# Side-chain changes in a minibinder designed against a Larkinella terrae DUF4287 protein

The target was a DUF4287 domain-containing protein from Larkinella terrae, possibly represented here by a single domain. Its site was a helical surface combining aromatic and aliphatic side chains with several charged ones. The binder was a minibinder of 93 residues.

Target sequence: MSFQAYIDNIEKKTGKKPDDFKQLATAKGLLKPGVKAGAIVAWLKEDFDLGHGHAMAIYKVFKDDGLL

Starting binder sequence: DNESDRRFDIYIRLREIIVKKMKRKYEREEGEEDEEEAAEKFEKELEEYEDIFRDIVFEYEDYLEEVIYFLRFFLEDLGDDDLDEVLEILEEN

A model of the two together, with the target as the first chain:
Amino acid sequence: MSFQAYIDNIEKKTGKKPDDFKQLATAKGLLKPGVKAGAIVAWLKEDFDLGHGHAMAIYKVFKDDGLL
Amino acid sequence: DNESDRRFDIYIRLREIIVKKMKRKYEREEGEEDEEEAAEKFEKELEEYEDIFRDIVFEYEDYLEEVIYFLRFFLEDLGDDDLDEVLEILEEN
């Protein structure tokens, strides 16, 4: 499954695009120095019911955009 | 980003191998154990490997050499010496 397919499926499941997750992560304090990547992945799995691959796709977006 | 897409693909595919190999280990050890307790141990151990593996794939500049090193250790810990699937995935990228 391609990266874009993961992103599309996330929007279908949650109604949210990657920019929405950036805003939510900022509000929760998860995009601050010292926050571990595993905390972000766990948050995505727990609060949005994402599978591991989908959580990693959002993590990749954060990484690509220099937020981590 | 072409490099980032490559790392993501490698991560997803190799994680599937990690999960597959761990399931085989836990099937050999579980036998008569409580299924809920065994599932909890599996998830905890998988989470530990995932944390390390994610950092290697996404944080290391020369991540491919570190991935091979990590997975060799991982498979040795499982009593498995078969790197064929891993090397095949890495050669495709």

In the starting complex, helix 1 of the binder placed Phe8 against target Phe3, Tyr6, Met56, Ala57 and Lys60, while binder Tyr11 and Arg15 met target His52. Binder Ser4 hydrogen-bonded to target Lys60 and Asp64, and binder Asp5 paired with the same lysine. Helix 2 contributed Glu50, Arg54, Phe58 and Glu59, which between them reached target Ala37, His52, Met56, Tyr59 and Lys63.

All structures and outcomes below were computed, and none was measured in an assay. Each mutant was made from the working design, meaning the best binder up to that point, and compared with it.

## p.Phe8Trp

Computationally, the binder carrying p.Phe8Trp bound less favorably than the working design, and the change was dropped. The original ring, in helix 1, had rested among target Phe3, Tyr6, Met56, Ala57 and Lys60. Tryptophan is also aromatic, but its fused rings need more room and may not have fitted this space. The mutant could not be placed on the target with confidence, so crowding remained an inference.

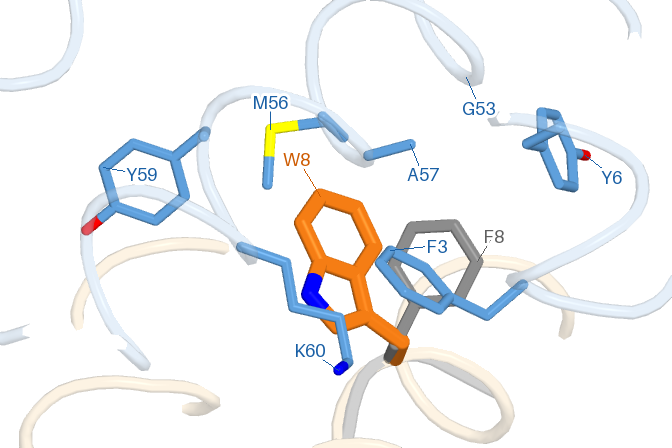
The p.Phe8Trp mutant is laid onto the earlier pose near target Phe3, Tyr6, Met56 and Lys60, with the old side chain gray, the new one orange and target residues blue. Only one of the repeated predictions is pictured each time, with dashes for its possible hydrogen bonds; the text counts only contacts that most of the models share.

## p.Ile12Phe

On the modelled evidence, p.Ile12Phe was a loss for binding. Binder Ile12, one turn along helix 1 from Phe8, had only grazed target Tyr6 and Gly53. A larger hydrophobic group can improve such loose packing, but this mutant had no reliable bound arrangement. The gap may have been too narrow for a rigid ring, and isoleucine was kept.

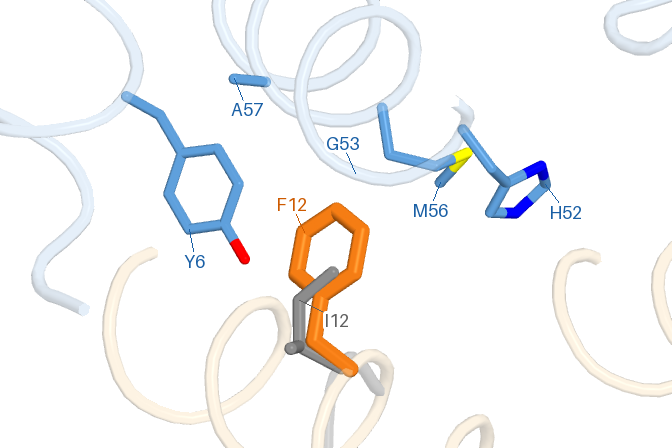
The p.Ile12Phe mutant is superimposed on the earlier pose beside target Tyr6, His52 and Gly53.

## p.Tyr11Ala

There was reason to expect that p.Tyr11Ala weakened binding to the target. From helix 1, binder Tyr11 had hydrogen-bonded to target His52 and packed against both His52 and Met56. Alanine offers neither the polar group nor the broad ring, and the modelled complex became uncertain. Both features went together, so their contributions could not be separated. Tyrosine stayed in the working design.

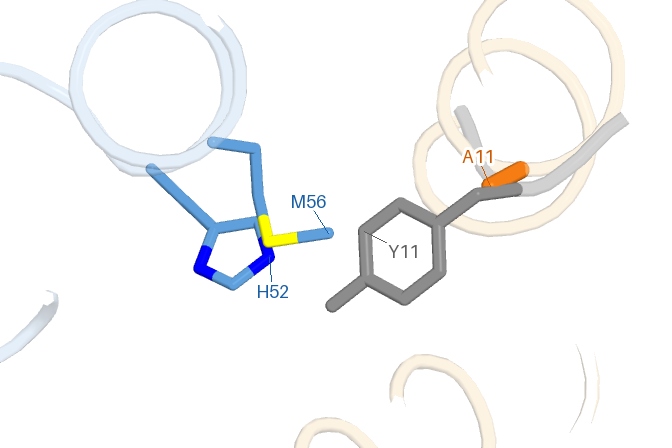
The p.Tyr11Ala change is shown with target His52 and Met56.

## p.Phe8Val

The p.Phe8Val change was predicted to hurt binding and was set aside. Valine preserves hydrophobic character, but it is short and branches next to the backbone, a shape that helices accommodate less readily. It probably could not span the distance from target Phe3 and Tyr6 to Met56 as phenylalanine had. No dependable placement emerged to confirm this.

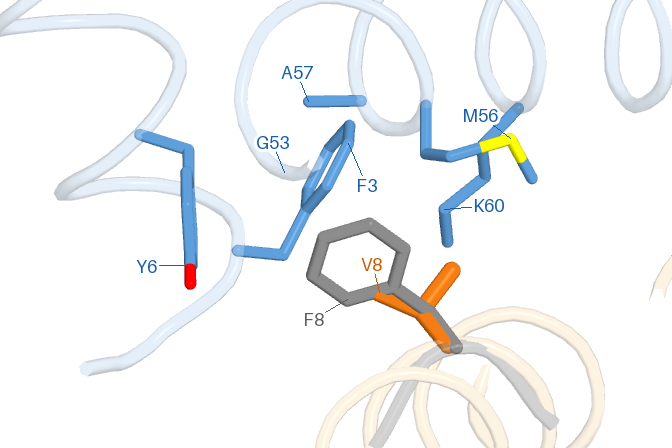
The p.Phe8Val mutant is overlaid on the earlier pose among target Phe3, Tyr6, Met56 and Ala57.

## p.Phe8Leu

The binder bearing p.Phe8Leu was predicted to engage the target less tightly than the working design. Leucine reaches farther than valine and suits a helix well, yet the position of this mutant on the target was also unresolved. Hydrophobicity alone therefore seemed insufficient at binder position 8. The flat face of phenylalanine, which was retained, may have been a better match for target Phe3 and Tyr6.

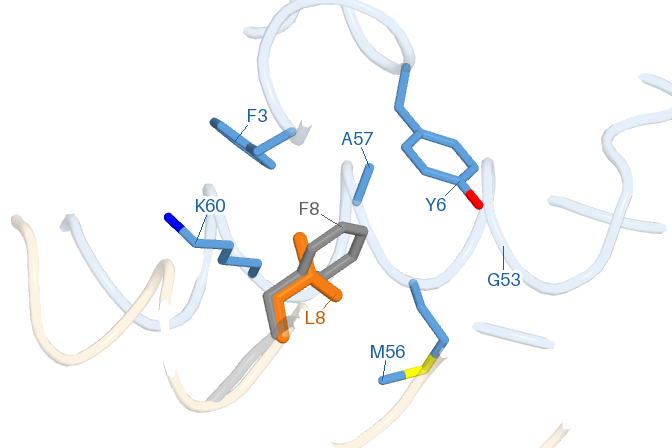
The p.Phe8Leu mutant is laid onto the earlier pose next to target Phe3, Tyr6, Ala57 and Lys60.

## p.Asn2Pro

With p.Asn2Pro, the computed interaction with the target was strongly favored, and this mutant became the working design. Binder position 2, at the start of helix 1, made no persistent target contact as either asparagine or proline, so direct contacts did not explain the gain. Proline restricts the backbone and is often well tolerated in the first turn of a helix. It may have steadied the segment that presented binder Ser4, Asp5 and Phe8.

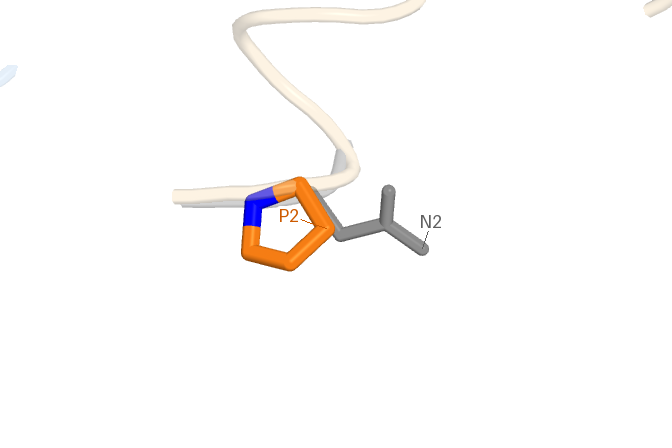
The p.Asn2Pro change is shown with no target residue near enough to be drawn.

## p.Glu50Arg

Computationally, the binder carrying p.Glu50Arg bound far less favorably than the working design, which now contained Pro2. In that design, Glu50 of helix 2 packed against target His52 and formed a hydrogen bond with it. Arginine reversed the charge and replaced a hydrogen-bond acceptor with a longer donor, plausibly a poor partner for the histidine and nearby target Lys45. The mutant lacked a trustworthy bound model and was discarded.

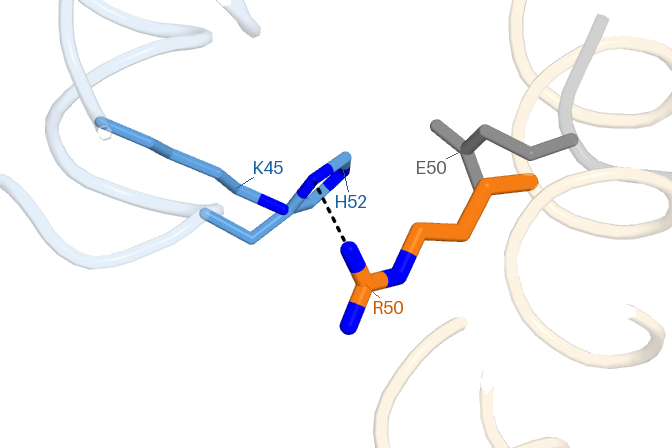
The p.Glu50Arg change is shown alongside target Lys45 and His52.

## p.Phe8Tyr

Judged from the prediction, p.Phe8Tyr was a large loss for binding and was not kept. Tyrosine retains the ring that had contacted target Phe3, Tyr6, Met56, Ala57 and Lys60, adding only a hydroxyl at its tip. Even so, no convincing complex was obtained. The hydroxyl may have lacked either the room or a hydrogen-bonding partner in this largely nonpolar space.

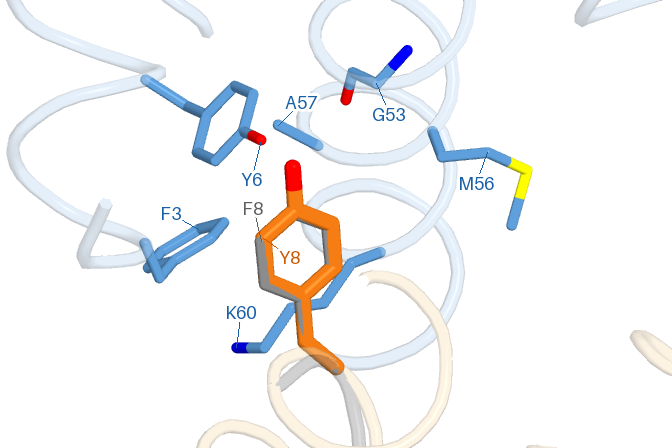
The p.Phe8Tyr mutant is superimposed on the earlier pose among target Phe3, Tyr6, Gly53 and Ala57.

## p.Phe8Trp in the Pro2 background

In the Pro2 background, p.Phe8Trp was expected to make binding much weaker. Binder Phe8 still had its original packing partners, and tryptophan again left the placement of the binder in doubt, so phenylalanine remained. Together with valine, leucine and tyrosine, this result suggested a space closely matched to phenylalanine, since smaller, larger and more polar replacements had all fared worse.

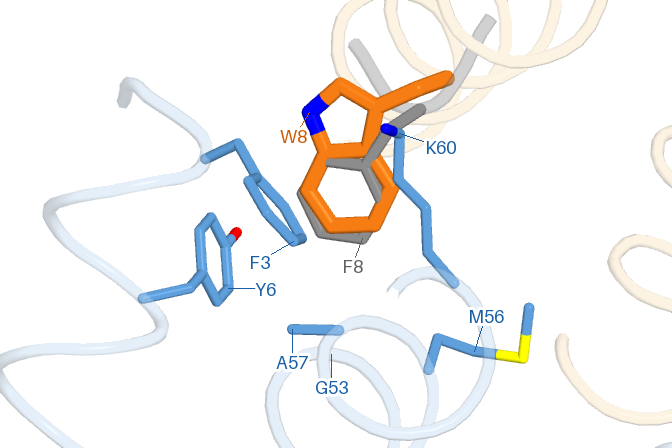
The p.Phe8Trp change is shown with target Phe3, Tyr6, Met56, Ala57 and Lys60.

## p.Phe58Ile

The p.Phe58Ile change severely hurt predicted binding and was rejected. In helix 2, binder Phe58 had lain against target Met56, Tyr59 and Lys63. An aromatic ring can cover a methionine, another ring and the hydrocarbon stem of a lysine at once. The shorter, branched isoleucine probably could not, although the modelled complex was too uncertain to show its contacts.

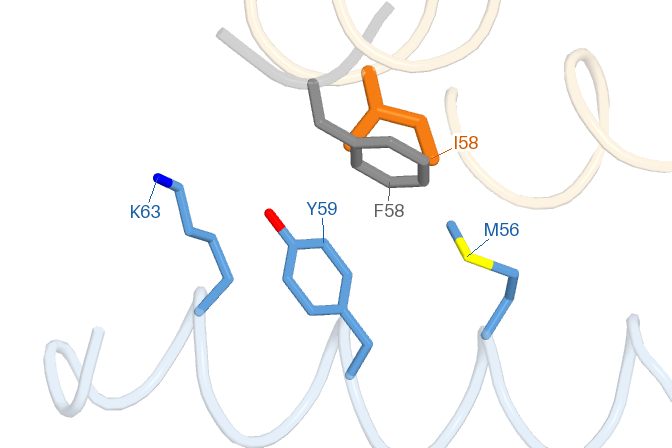
The p.Phe58Ile change is shown beside target Met56, Tyr59 and Lys63.

## p.Arg54Lys

The binder bearing p.Arg54Lys was modelled as engaging the target far less tightly than the working design. Binder Arg54, in helix 2, had packed against target Ala37 and Met56 without forming a salt bridge to the target. Lysine preserved the positive charge, but the mutant had no well-defined position at the site. The length and flat guanidinium group of arginine therefore appeared to matter, and arginine was kept.

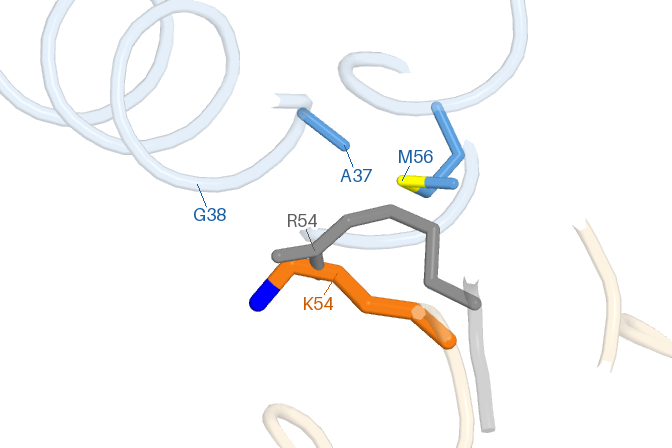
The p.Arg54Lys change is shown near target Ala37, Gly38 and Met56.

## p.Asp5Phe

With p.Asp5Phe, the predicted interaction with the target was strongly disfavored, and the change was not carried forward. Binder Asp5, early in helix 1, had formed a salt bridge with target Lys60 while lying close to the like-charged target Asp64. Phenylalanine removed the possibility of both attraction and repulsion and added bulk. The salt bridge may have been worth more than the repulsion cost, but without a reliable complex, a poor fit of the ring could not be excluded.

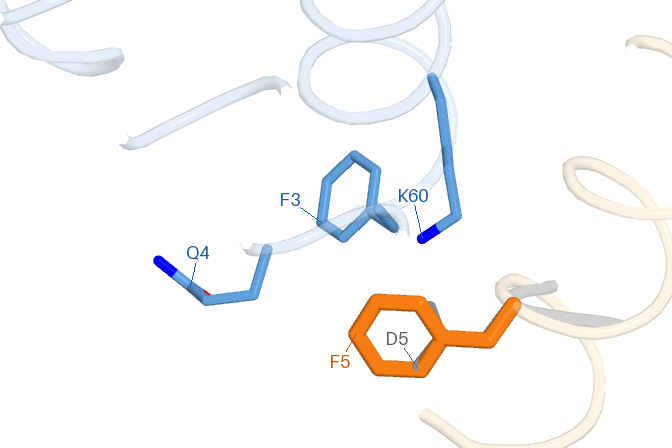
The p.Asp5Phe mutant is overlaid on the earlier pose near target Phe3, Gln4 and Lys60.

## p.Arg15His

Computationally, the binder carrying p.Arg15His bound far more favorably than the working design and replaced it, keeping Pro2. Arg15, in binder helix 1, had both packed against target His52 and hydrogen-bonded to it, whereas histidine kept only the packing. Elsewhere, the salt bridge between binder Glu59 and target Lys63 disappeared. These lost polar contacts did not account for an improvement. A compact, mostly neutral ring may simply have suited target His52 better than a long, flexible cation.

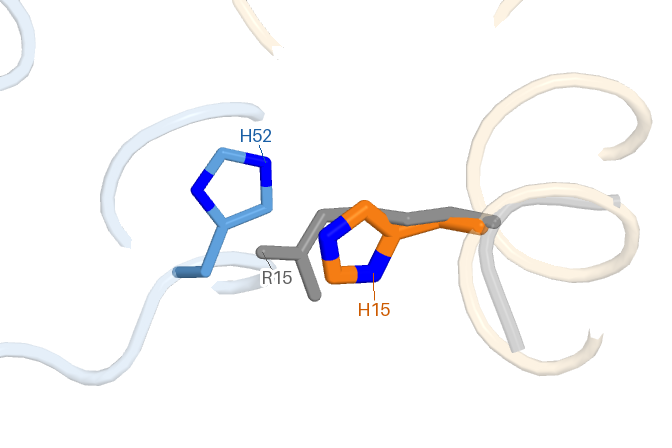
The p.Arg15His change is shown next to target His52.

## p.Glu50Arg in the Pro2/His15 background

According to the model, p.Glu50Arg was a loss for binding in this background too, and glutamate was retained. Here the contacts of the mutant could be examined. Arginine packed against target His52, as glutamate had, but brought its positive charge close to target Lys45. The salt bridge from binder Glu59 to target Lys63 returned without offsetting the loss. Repulsion from Lys45 offered a plausible explanation for both results at this position.

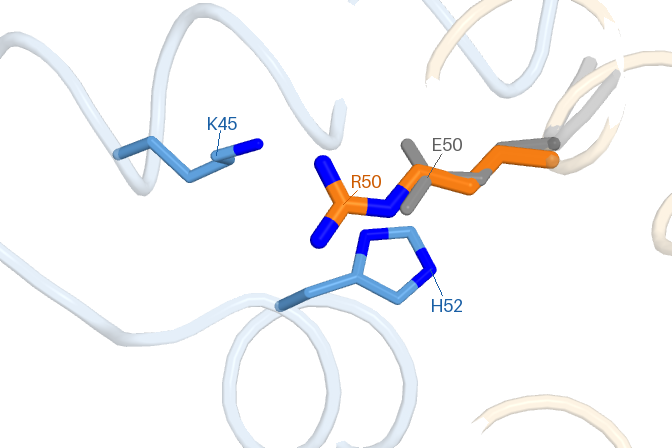
The p.Glu50Arg change is shown with target His52 and Lys45.

## p.Phe58Leu

There was reason to expect that p.Phe58Leu made binding much weaker, and it was dropped. Binder Phe58 had touched target Met56, Tyr59 and Lys63, whereas leucine reached only Tyr59. This shrinkage of the packed surface agreed with the isoleucine result. Neither aliphatic side chain appeared able to replace the breadth of the ring.

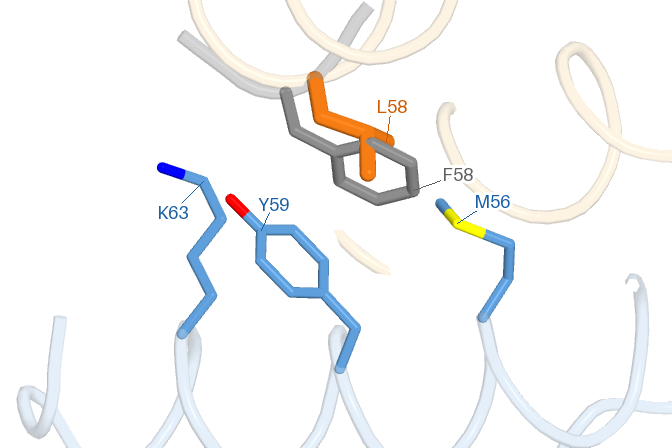
The p.Phe58Leu change is shown against target Met56, Tyr59 and Lys63.

## p.Glu36Lys

The p.Glu36Lys change was essentially neutral for predicted binding. Binder position 36 lay in helix 2, and neither glutamate nor lysine there made lasting contact with the target. Unlike the charge reversal at binder position 50, this one was away from the site, which probably explained its lack of effect. The working design was left unchanged.

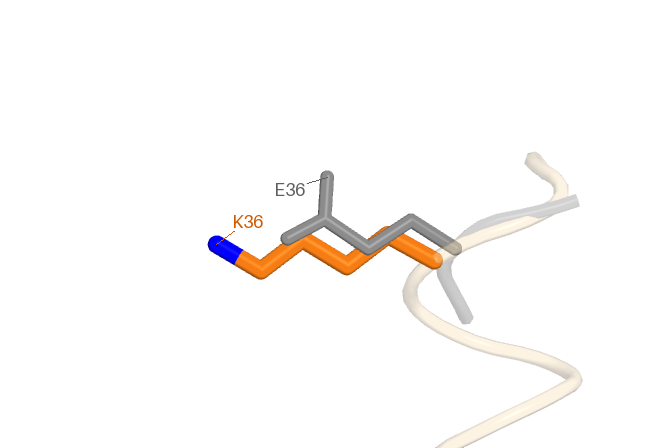
The p.Glu36Lys change is shown with no target residue within drawing range.

## Final design and requirements of the site

The best design overall was p.Asn2Pro/p.Arg15His. It had a confidently modelled interface and was predicted to bind far better than the starting binder.

Final binder sequence: DPESDRRFDIYIRLHEIIVKKMKRKYEREEGEEDEEEAAEKFEKELEEYEDIFRDIVFEYEDYLEEVIYFLRFFLEDLGDDDLDEVLEILEEN

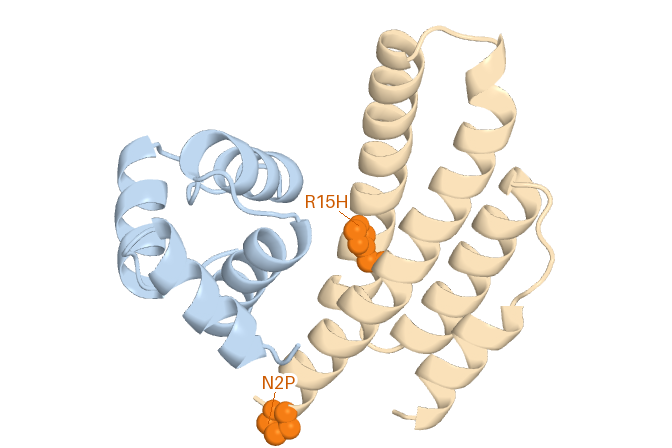
The whole final complex is shown with the target pale blue, the binder pale orange and the side chains that differ from the start as orange spheres.

The predictions favored an interface built on binder aromatics around target Met56. Position 8 called for phenylalanine, which also met target Phe3, Tyr6, Ala57 and Lys60. Position 58 preferred phenylalanine across target Met56, Tyr59 and Lys63, and position 54 preferred arginine for packing on target Ala37, Met56 and Tyr59. Around target His52, the favored binder residues were Tyr11, which supplied a ring and a hydrogen bond, the compact His15 and the acidic Glu50. Binder Asp5 suited target Lys60, Ile12 provided modest packing on target Tyr6, and Pro2 helped without a steady contact of its own.

The predictions argued against resizing binder Phe8 or adding a hydroxyl to it, exchanging Phe58 for an aliphatic residue, truncating Tyr11, and placing phenylalanine at position 5 or 12. They also disfavored lysine at binder position 54 and a positive charge at binder position 50, next to target Lys45.